Editing a nanobody against a CpXC domain-containing protein

Target, the CpXC domain-containing protein of Formosa maritima: MVKKRITKLETMSKSIIIDFTCPICNNSEKMILFTSVTAPKSQNLKEKLLNNELNMFNCTTCKSSCKIEVPILYHDINKQFAIWYSMNKSFVPAPPLNRHYLFNAKVVNDLQILKMEILLLENQILTIENKPKDEL

Starting nanobody: DVQLQASGGGSVQAGGSLRLSCVASQNILSLKEIGWYRQVPGSQRERVALIQPFFSAIAGSVEGRFTISRDNAKNSIYLQMNNLKPEDSAVYYCRAEYGGDYWGQGTQVTVSS

In silico complex, binder last:
């Protein structure tokens, strides 16, 4: 039974449920690990991603905090762009997906650059649509 | 096969700050894990903070006061220790995992009241 309120009907954000073992005390708990954030329907996950709060584990036993730094695919279905976010500069995306814009997704390694790239791509589509026909 | 050189320890008053550095003999991104442990004489080594390619963690006993970071160009990691308390006094060790465990020489941190 899929129990996440980020349902497949309204969003296309991908997640898995993992058994996570706290690296400090070795206690294990289940957590949801997101591997993609899909706009526009996943606004709350977008906010968590950009605030560096996505995939945070807080151990109930030892109170340690763990930031799980998985590559995250930011995917805007309506504007048809995608950006990989990974803090690991050696990250190479898995073999290309079938969609051409996912194949060409840029990899960024910094959260502020991710914010900037999302803004630019959202505005670039609008700018291209409104580009003047006369270029004086 | 990984060599680690830790530095930055010293004596400080409670509430003070210190920054530990650890230089690895190879690229940090090639390691499975690198981080900081500490040990008080007569006790087992305690994990303080660590970095892996896909995850980082900081122990609850130092959460909010210590921060781990890395500089891949310098093959280095750092432990920024703020608001130090006497119970933080220990020998601090840099440890890496790369097909086995590799330990640096310890650096003493002493926090006085």

Both chains are numbered sequentially, without an antibody numbering scheme. The site comprises target strand residues F20 and K63 to E69, with loop residues P23, I24, C62 and V70. The binder's CDR2 lies alongside the strand: F54, S56 and I58 form backbone hydrogen bonds with target E69, K67 and S65, while F55 rests against target F20, P23 and I68. From the framework, R47, G60 and E63 hydrogen-bond to target P23, S64 and S65.

All structures and outcomes here are computed, not measured, and real binding may differ. Each mutant is built on and compared with the incumbent, the best design so far.

1. Gain, loss or no change from L31F+S56T? Prediction: Gain. Binder residue 31, in CDR1, has no stable target contact before or after. T56 keeps the backbone bond to target K67, and binder L50 now packs against target I24. Threonine's branched side chain suits strands and may steady this one, though neither edit is tested alone. Both are carried forward.

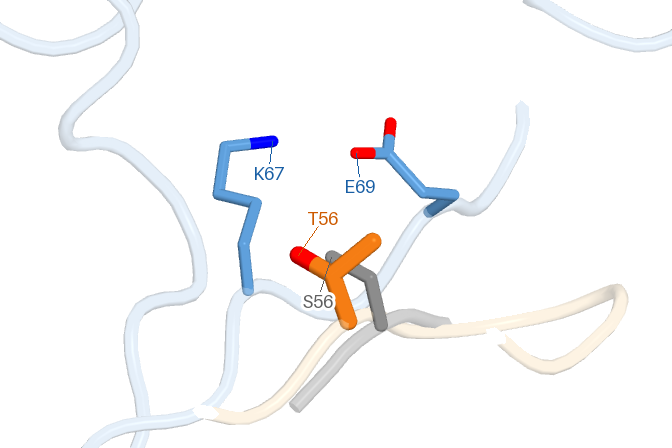
S56T beside target K67 and E69, with the old side chain gray, the new one orange and target residues blue. Here and below, any dashes link polar atoms that lie close in one sampled model; the discussion ignores those that don't recur across predictions.

2. Is L50P+F55M+I58E better than, worse than or the same as the incumbent? Prediction: Much worse. The model cannot place this mutant reliably. Binder L50 and F55 together covered target F20, P23, I24 and I68, and I58 paired with target S65. Proline may distort the start of CDR2, while flexible methionine may replace the ring poorly.

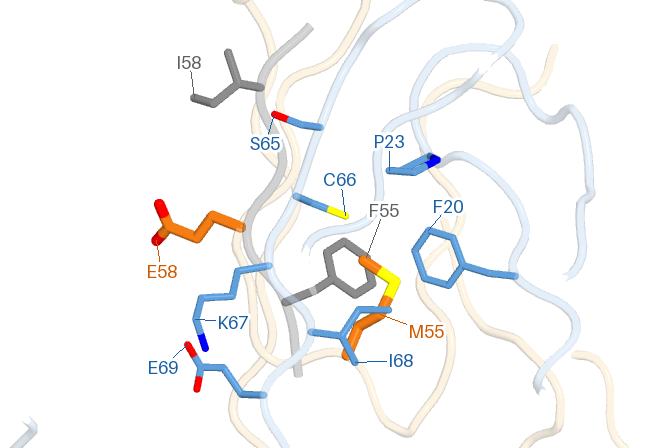
F55M and I58E near target F20, P23, S65 and I68.

3. Say we engineer T56P+A57H+I58Y into the binder. Gain, loss or no real change? Prediction: A large loss. No dependable binding arrangement emerges. Proline lacks an amide hydrogen, so it could break the pairing with target K67. Histidine may also crowd the space A57 fills against target P23, I24 and C66.

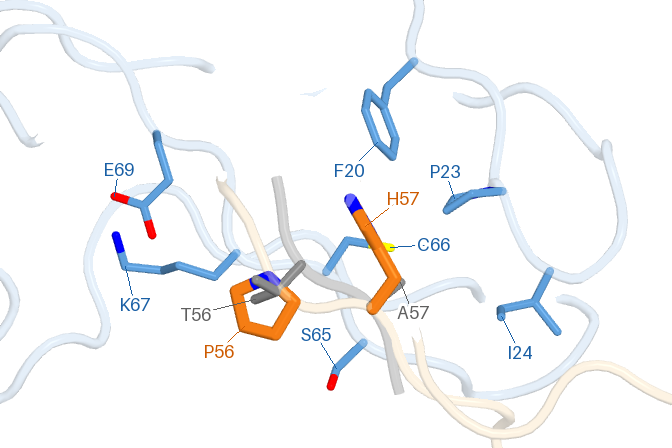
A57H and T56P, overlaid on the earlier design's pose, near target P23, I24, C66 and K67.

4. Which describes T56V+A59I: a stronger binder than the incumbent, or a weaker one? Prediction: A much weaker one. Its position on the target becomes uncertain. Valine resembles threonine in shape and could still pair with target K67. Suspicion falls more on isoleucine, which may not fit where binder A59 just brushed target I24 and S64.

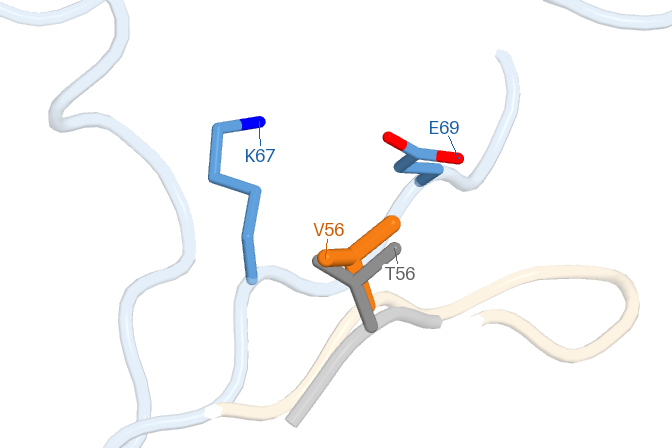
T56V beside target K67 and E69.

5. Introduce F54H+F55V+I58S. What happens to binding? Prediction: It increases greatly. Binder H54 and S58 preserve the backbone bonds to target E69 and S65. V55 packs only on target F20, giving up P23 and I68, and binder E63 loses its hydrogen bond to target S65. These losses do not explain the gain; perhaps smaller side chains let the strands settle together. All three edits enter the incumbent.

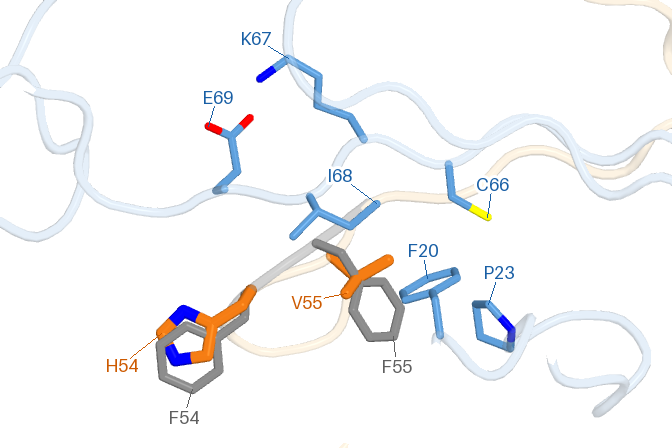
F55V and F54H near target F20, P23, I68 and E69.

6. Determine whether binding rises after S58I+G99R. Prediction: No, it stays about flat. Binder residue 58 pairs with target S65 either way, as a backbone bond allows, and residue 99 in CDR3 makes no lasting contact. Binder Q52 and A57 gain packing on target P23, and E63 on target S65, without evident benefit. The incumbent stands.

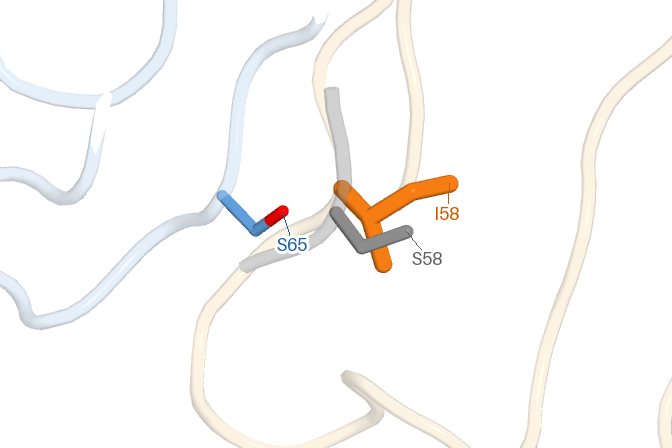
S58I beside target S65.

7. Gain, loss or no change from Q52L+V55I+S58D? Prediction: A large loss. The model finds no convincing complex. Previously, binder Q52 grazed target P23, V55 met target F20, and S58 paired with target S65. Aspartate is a poor strand former and may unsettle that pairing, but the other edits could share the blame.

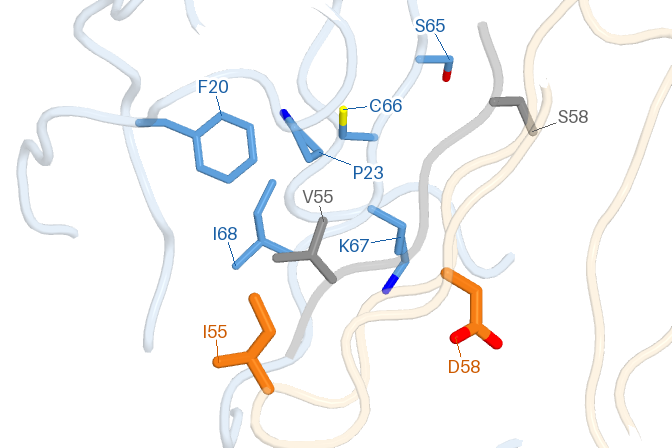
V55I and S58D, superimposed on the earlier design's pose, near target F20, P23 and S65.

8. Is L50I+T56R+A59S better, worse or the same? Prediction: Much worse. The docking is unreliable. Arginine puts a positive charge opposite target K67, which may repel it. Isoleucine may also fit target P23 and I24 less well than binder L50 does, and serine adds polarity near target I24.

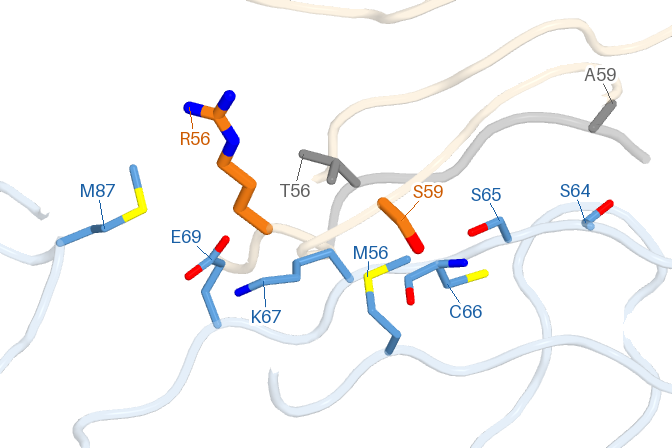
T56R and A59S, laid onto the earlier design's pose, near target S64, S65, K67 and E69.

9. Say we make L29A+H54I+S58I. Gain, loss or no real change? Prediction: Gain. Binder residue 29 in CDR1 has no persistent contact, and I54 and I58 retain the backbone bonds to target E69 and S65. The extra packing on target P23 and S65 seen in mutant 6 returns. Since it brought no net gain there, strand-favoring I54 is a plausible contributor, though not an isolated one. All three edits are kept.

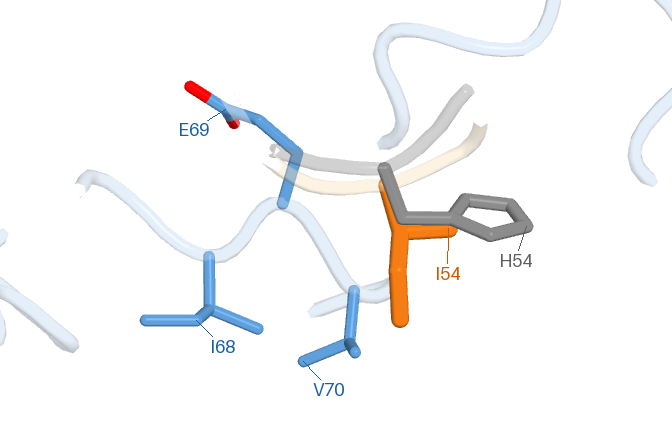
H54I beside target I68, E69 and V70.

10. Is Q52A+T56I a stronger binder than the incumbent, or a weaker one? Prediction: A weaker one. Binder I56 keeps the bond to target K67 and adds packing on target E69. However, A52 no longer reaches target P23, and binder L50 loses target I24. Reduced coverage of this nonpolar loop may outweigh the new contact.

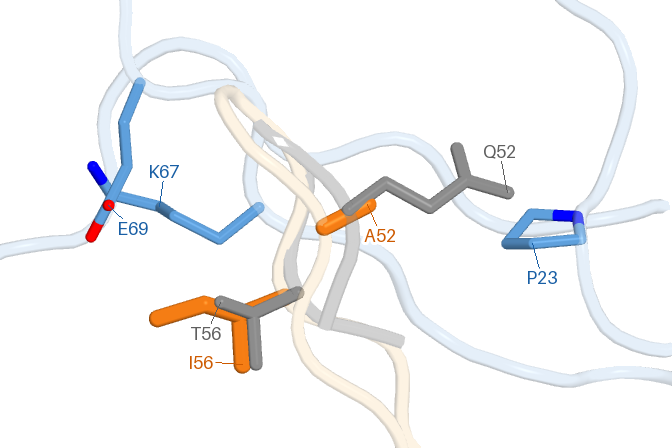
T56I and Q52A near target P23, K67 and E69.

11. Introduce Q52H+V55L+I58L. What happens to binding? Prediction: It decreases. Binder L55 reaches target I68 as well as F20, and L58 still pairs with target S65. But H52 only skims target P23, and binder A57 loses its packing there. Again, a looser hold on the loop may be the cost.

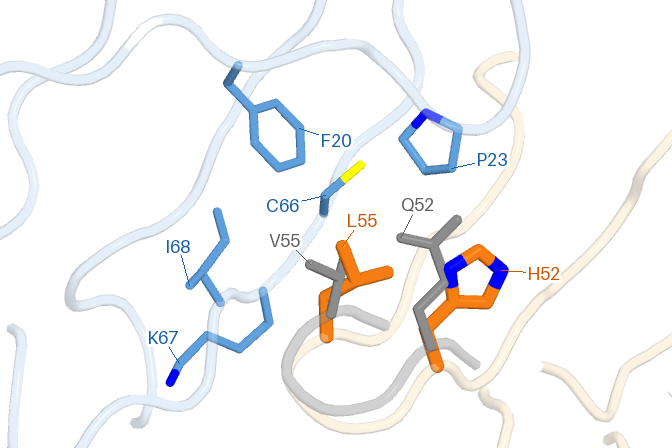
V55L and Q52H near target F20, P23 and I68.

12. Determine whether binding rises after L50R+I54V+V55L. Prediction: No, it falls sharply. The binder has no trustworthy placement. L55 was compatible with docking in mutant 11, and valine at 54 should still permit backbone pairing with target E69. The likeliest cause is charged arginine replacing leucine against nonpolar target P23 and I24.

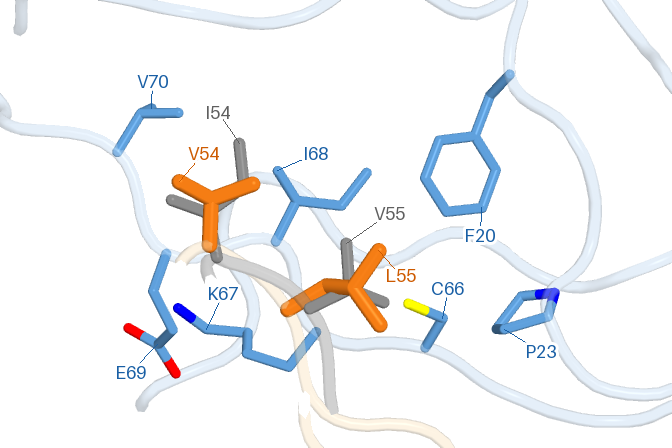
V55L and I54V near target F20, I68, E69 and V70.

13. Gain, loss or no change from L50D+I58L+A59R? Prediction: A large loss. The binder shifts. Its R59 leaves the packing A59 had on target I24 and takes over the backbone bond to target S65, while L58 moves against target P23, I24 and C66. D50 retains only a glancing contact with target P23, and binder R47 and Q52 lose their hold on the loop. Binder I54, V55 and T56 gain packing on target I68, C66 and E69, apparently too little to compensate. The strand seems to slip out of register, perhaps to accommodate the new charges.

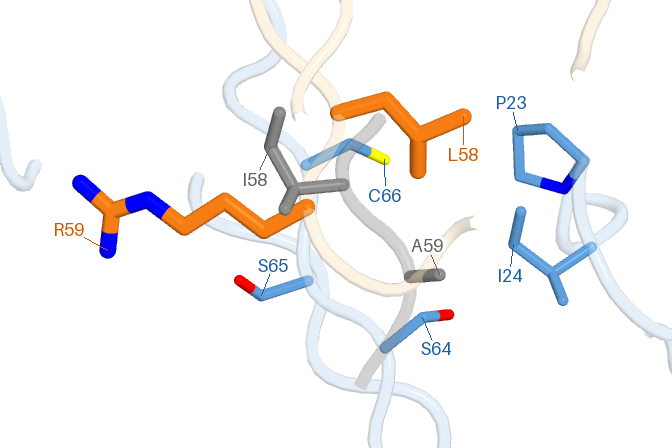
I58L and A59R near target P23, I24, S65 and C66.

14. Is V55T+A57D+A59T better, worse or the same? Prediction: Much worse. No well-defined complex results. All three binder positions had nonpolar packing: V55 on target F20, A57 on target P23, I24 and C66, and A59 on target I24. Burying polar groups here, especially aspartate, is probably costly.

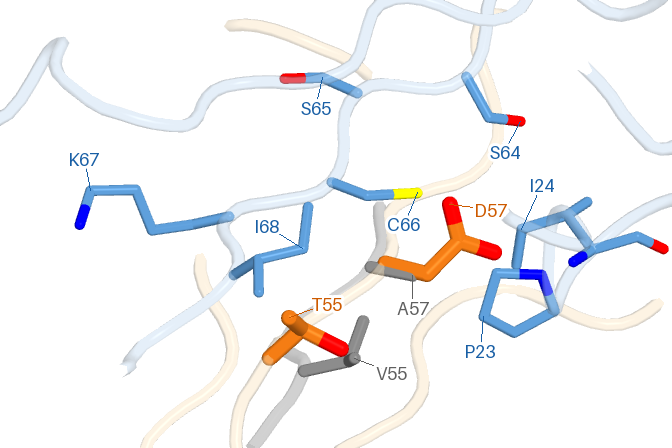
A57D and V55T, overlaid on the earlier design's pose, near target P23, I24 and C66.

15. Say we engineer L50Q+A57K. Gain, loss or no real change? Prediction: A large loss. The model is unsure where the binder sits. Both original residues pressed against target P23 and I24. Glutamine offers that surface a polar amide, and lysine is probably too long and too charged for alanine's space.

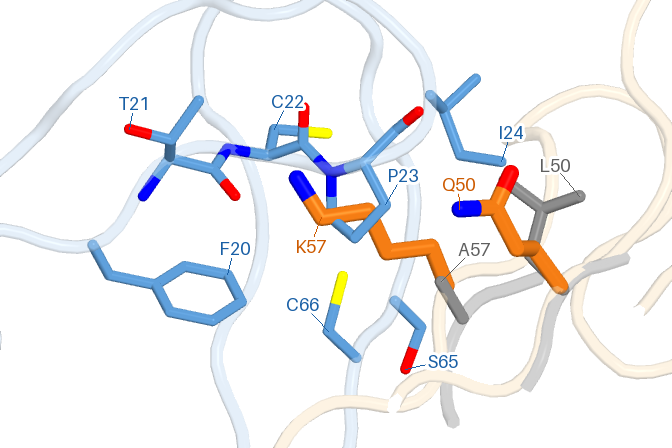
A57K and L50Q, placed on the earlier design's pose, near target P23, I24 and C66.

16. Is L50Y+I58L+A59F a stronger binder than the incumbent, or a weaker one? Prediction: A much weaker one. A credible binding mode is missing. L58 preserved pairing with target S65 in mutant 11, which points toward the two rings. They may overcrowd target P23 and I24, suggesting that hydrophobic bulk cannot substitute for fit.

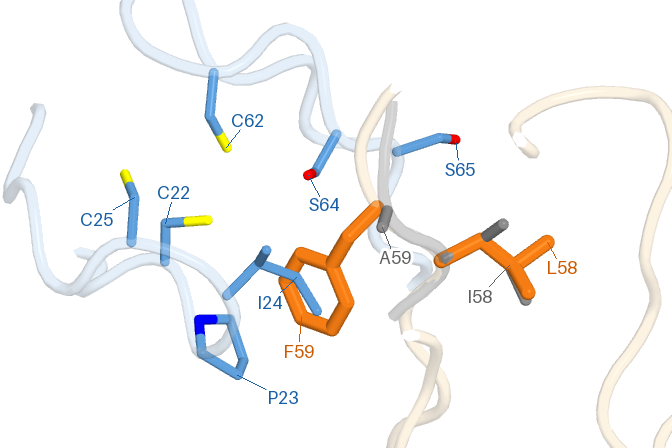
A59F and I58L near target P23, I24, S64 and S65.

The best design is mutant 9, which has a confidently modelled interface and is predicted to bind far better than the start. Its net edits are L29A+L31F+F54I+F55V+S56T, with position 58 back at isoleucine.

Final nanobody: DVQLQASGGGSVQAGGSLRLSCVASQNIASFKEIGWYRQVPGSQRERVALIQPIVTAIAGSVEGRFTISRDNAKNSIYLQMNNLKPEDSAVYYCRAEYGGDYWGQGTQVTVSS

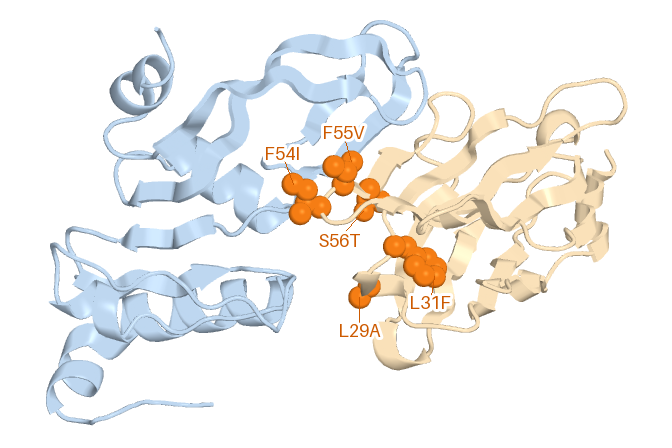
The whole final complex, with the target pale blue, the binder pale orange and side chains that differ from the start as orange spheres.

For this target, the predictions favor a CDR2 strand whose positions 54, 56 and 58 pair through the backbone with target E69, K67 and S65. Strand-friendly I54 and T56 serve well, and 58 accepts isoleucine or serine. Framework G60 extends the hydrogen bonding to target S64, while R47 holds target I24.

They also favor compact packing on the nonpolar patch beside that strand: binder V55 against target F20, L50 against P23 and I24, Q52 against P23, and small alanines at 57 and 59 against I24, with A57 also meeting P23 and C66. Every mutant altering 50, 57 or 59 is predicted to be far worse, although each carries more than one edit. The modelled results argue against charge or bulk at those positions, proline or acidic residues within the paired strand, and trading contact with the target's P23–I24 loop for extra packing elsewhere.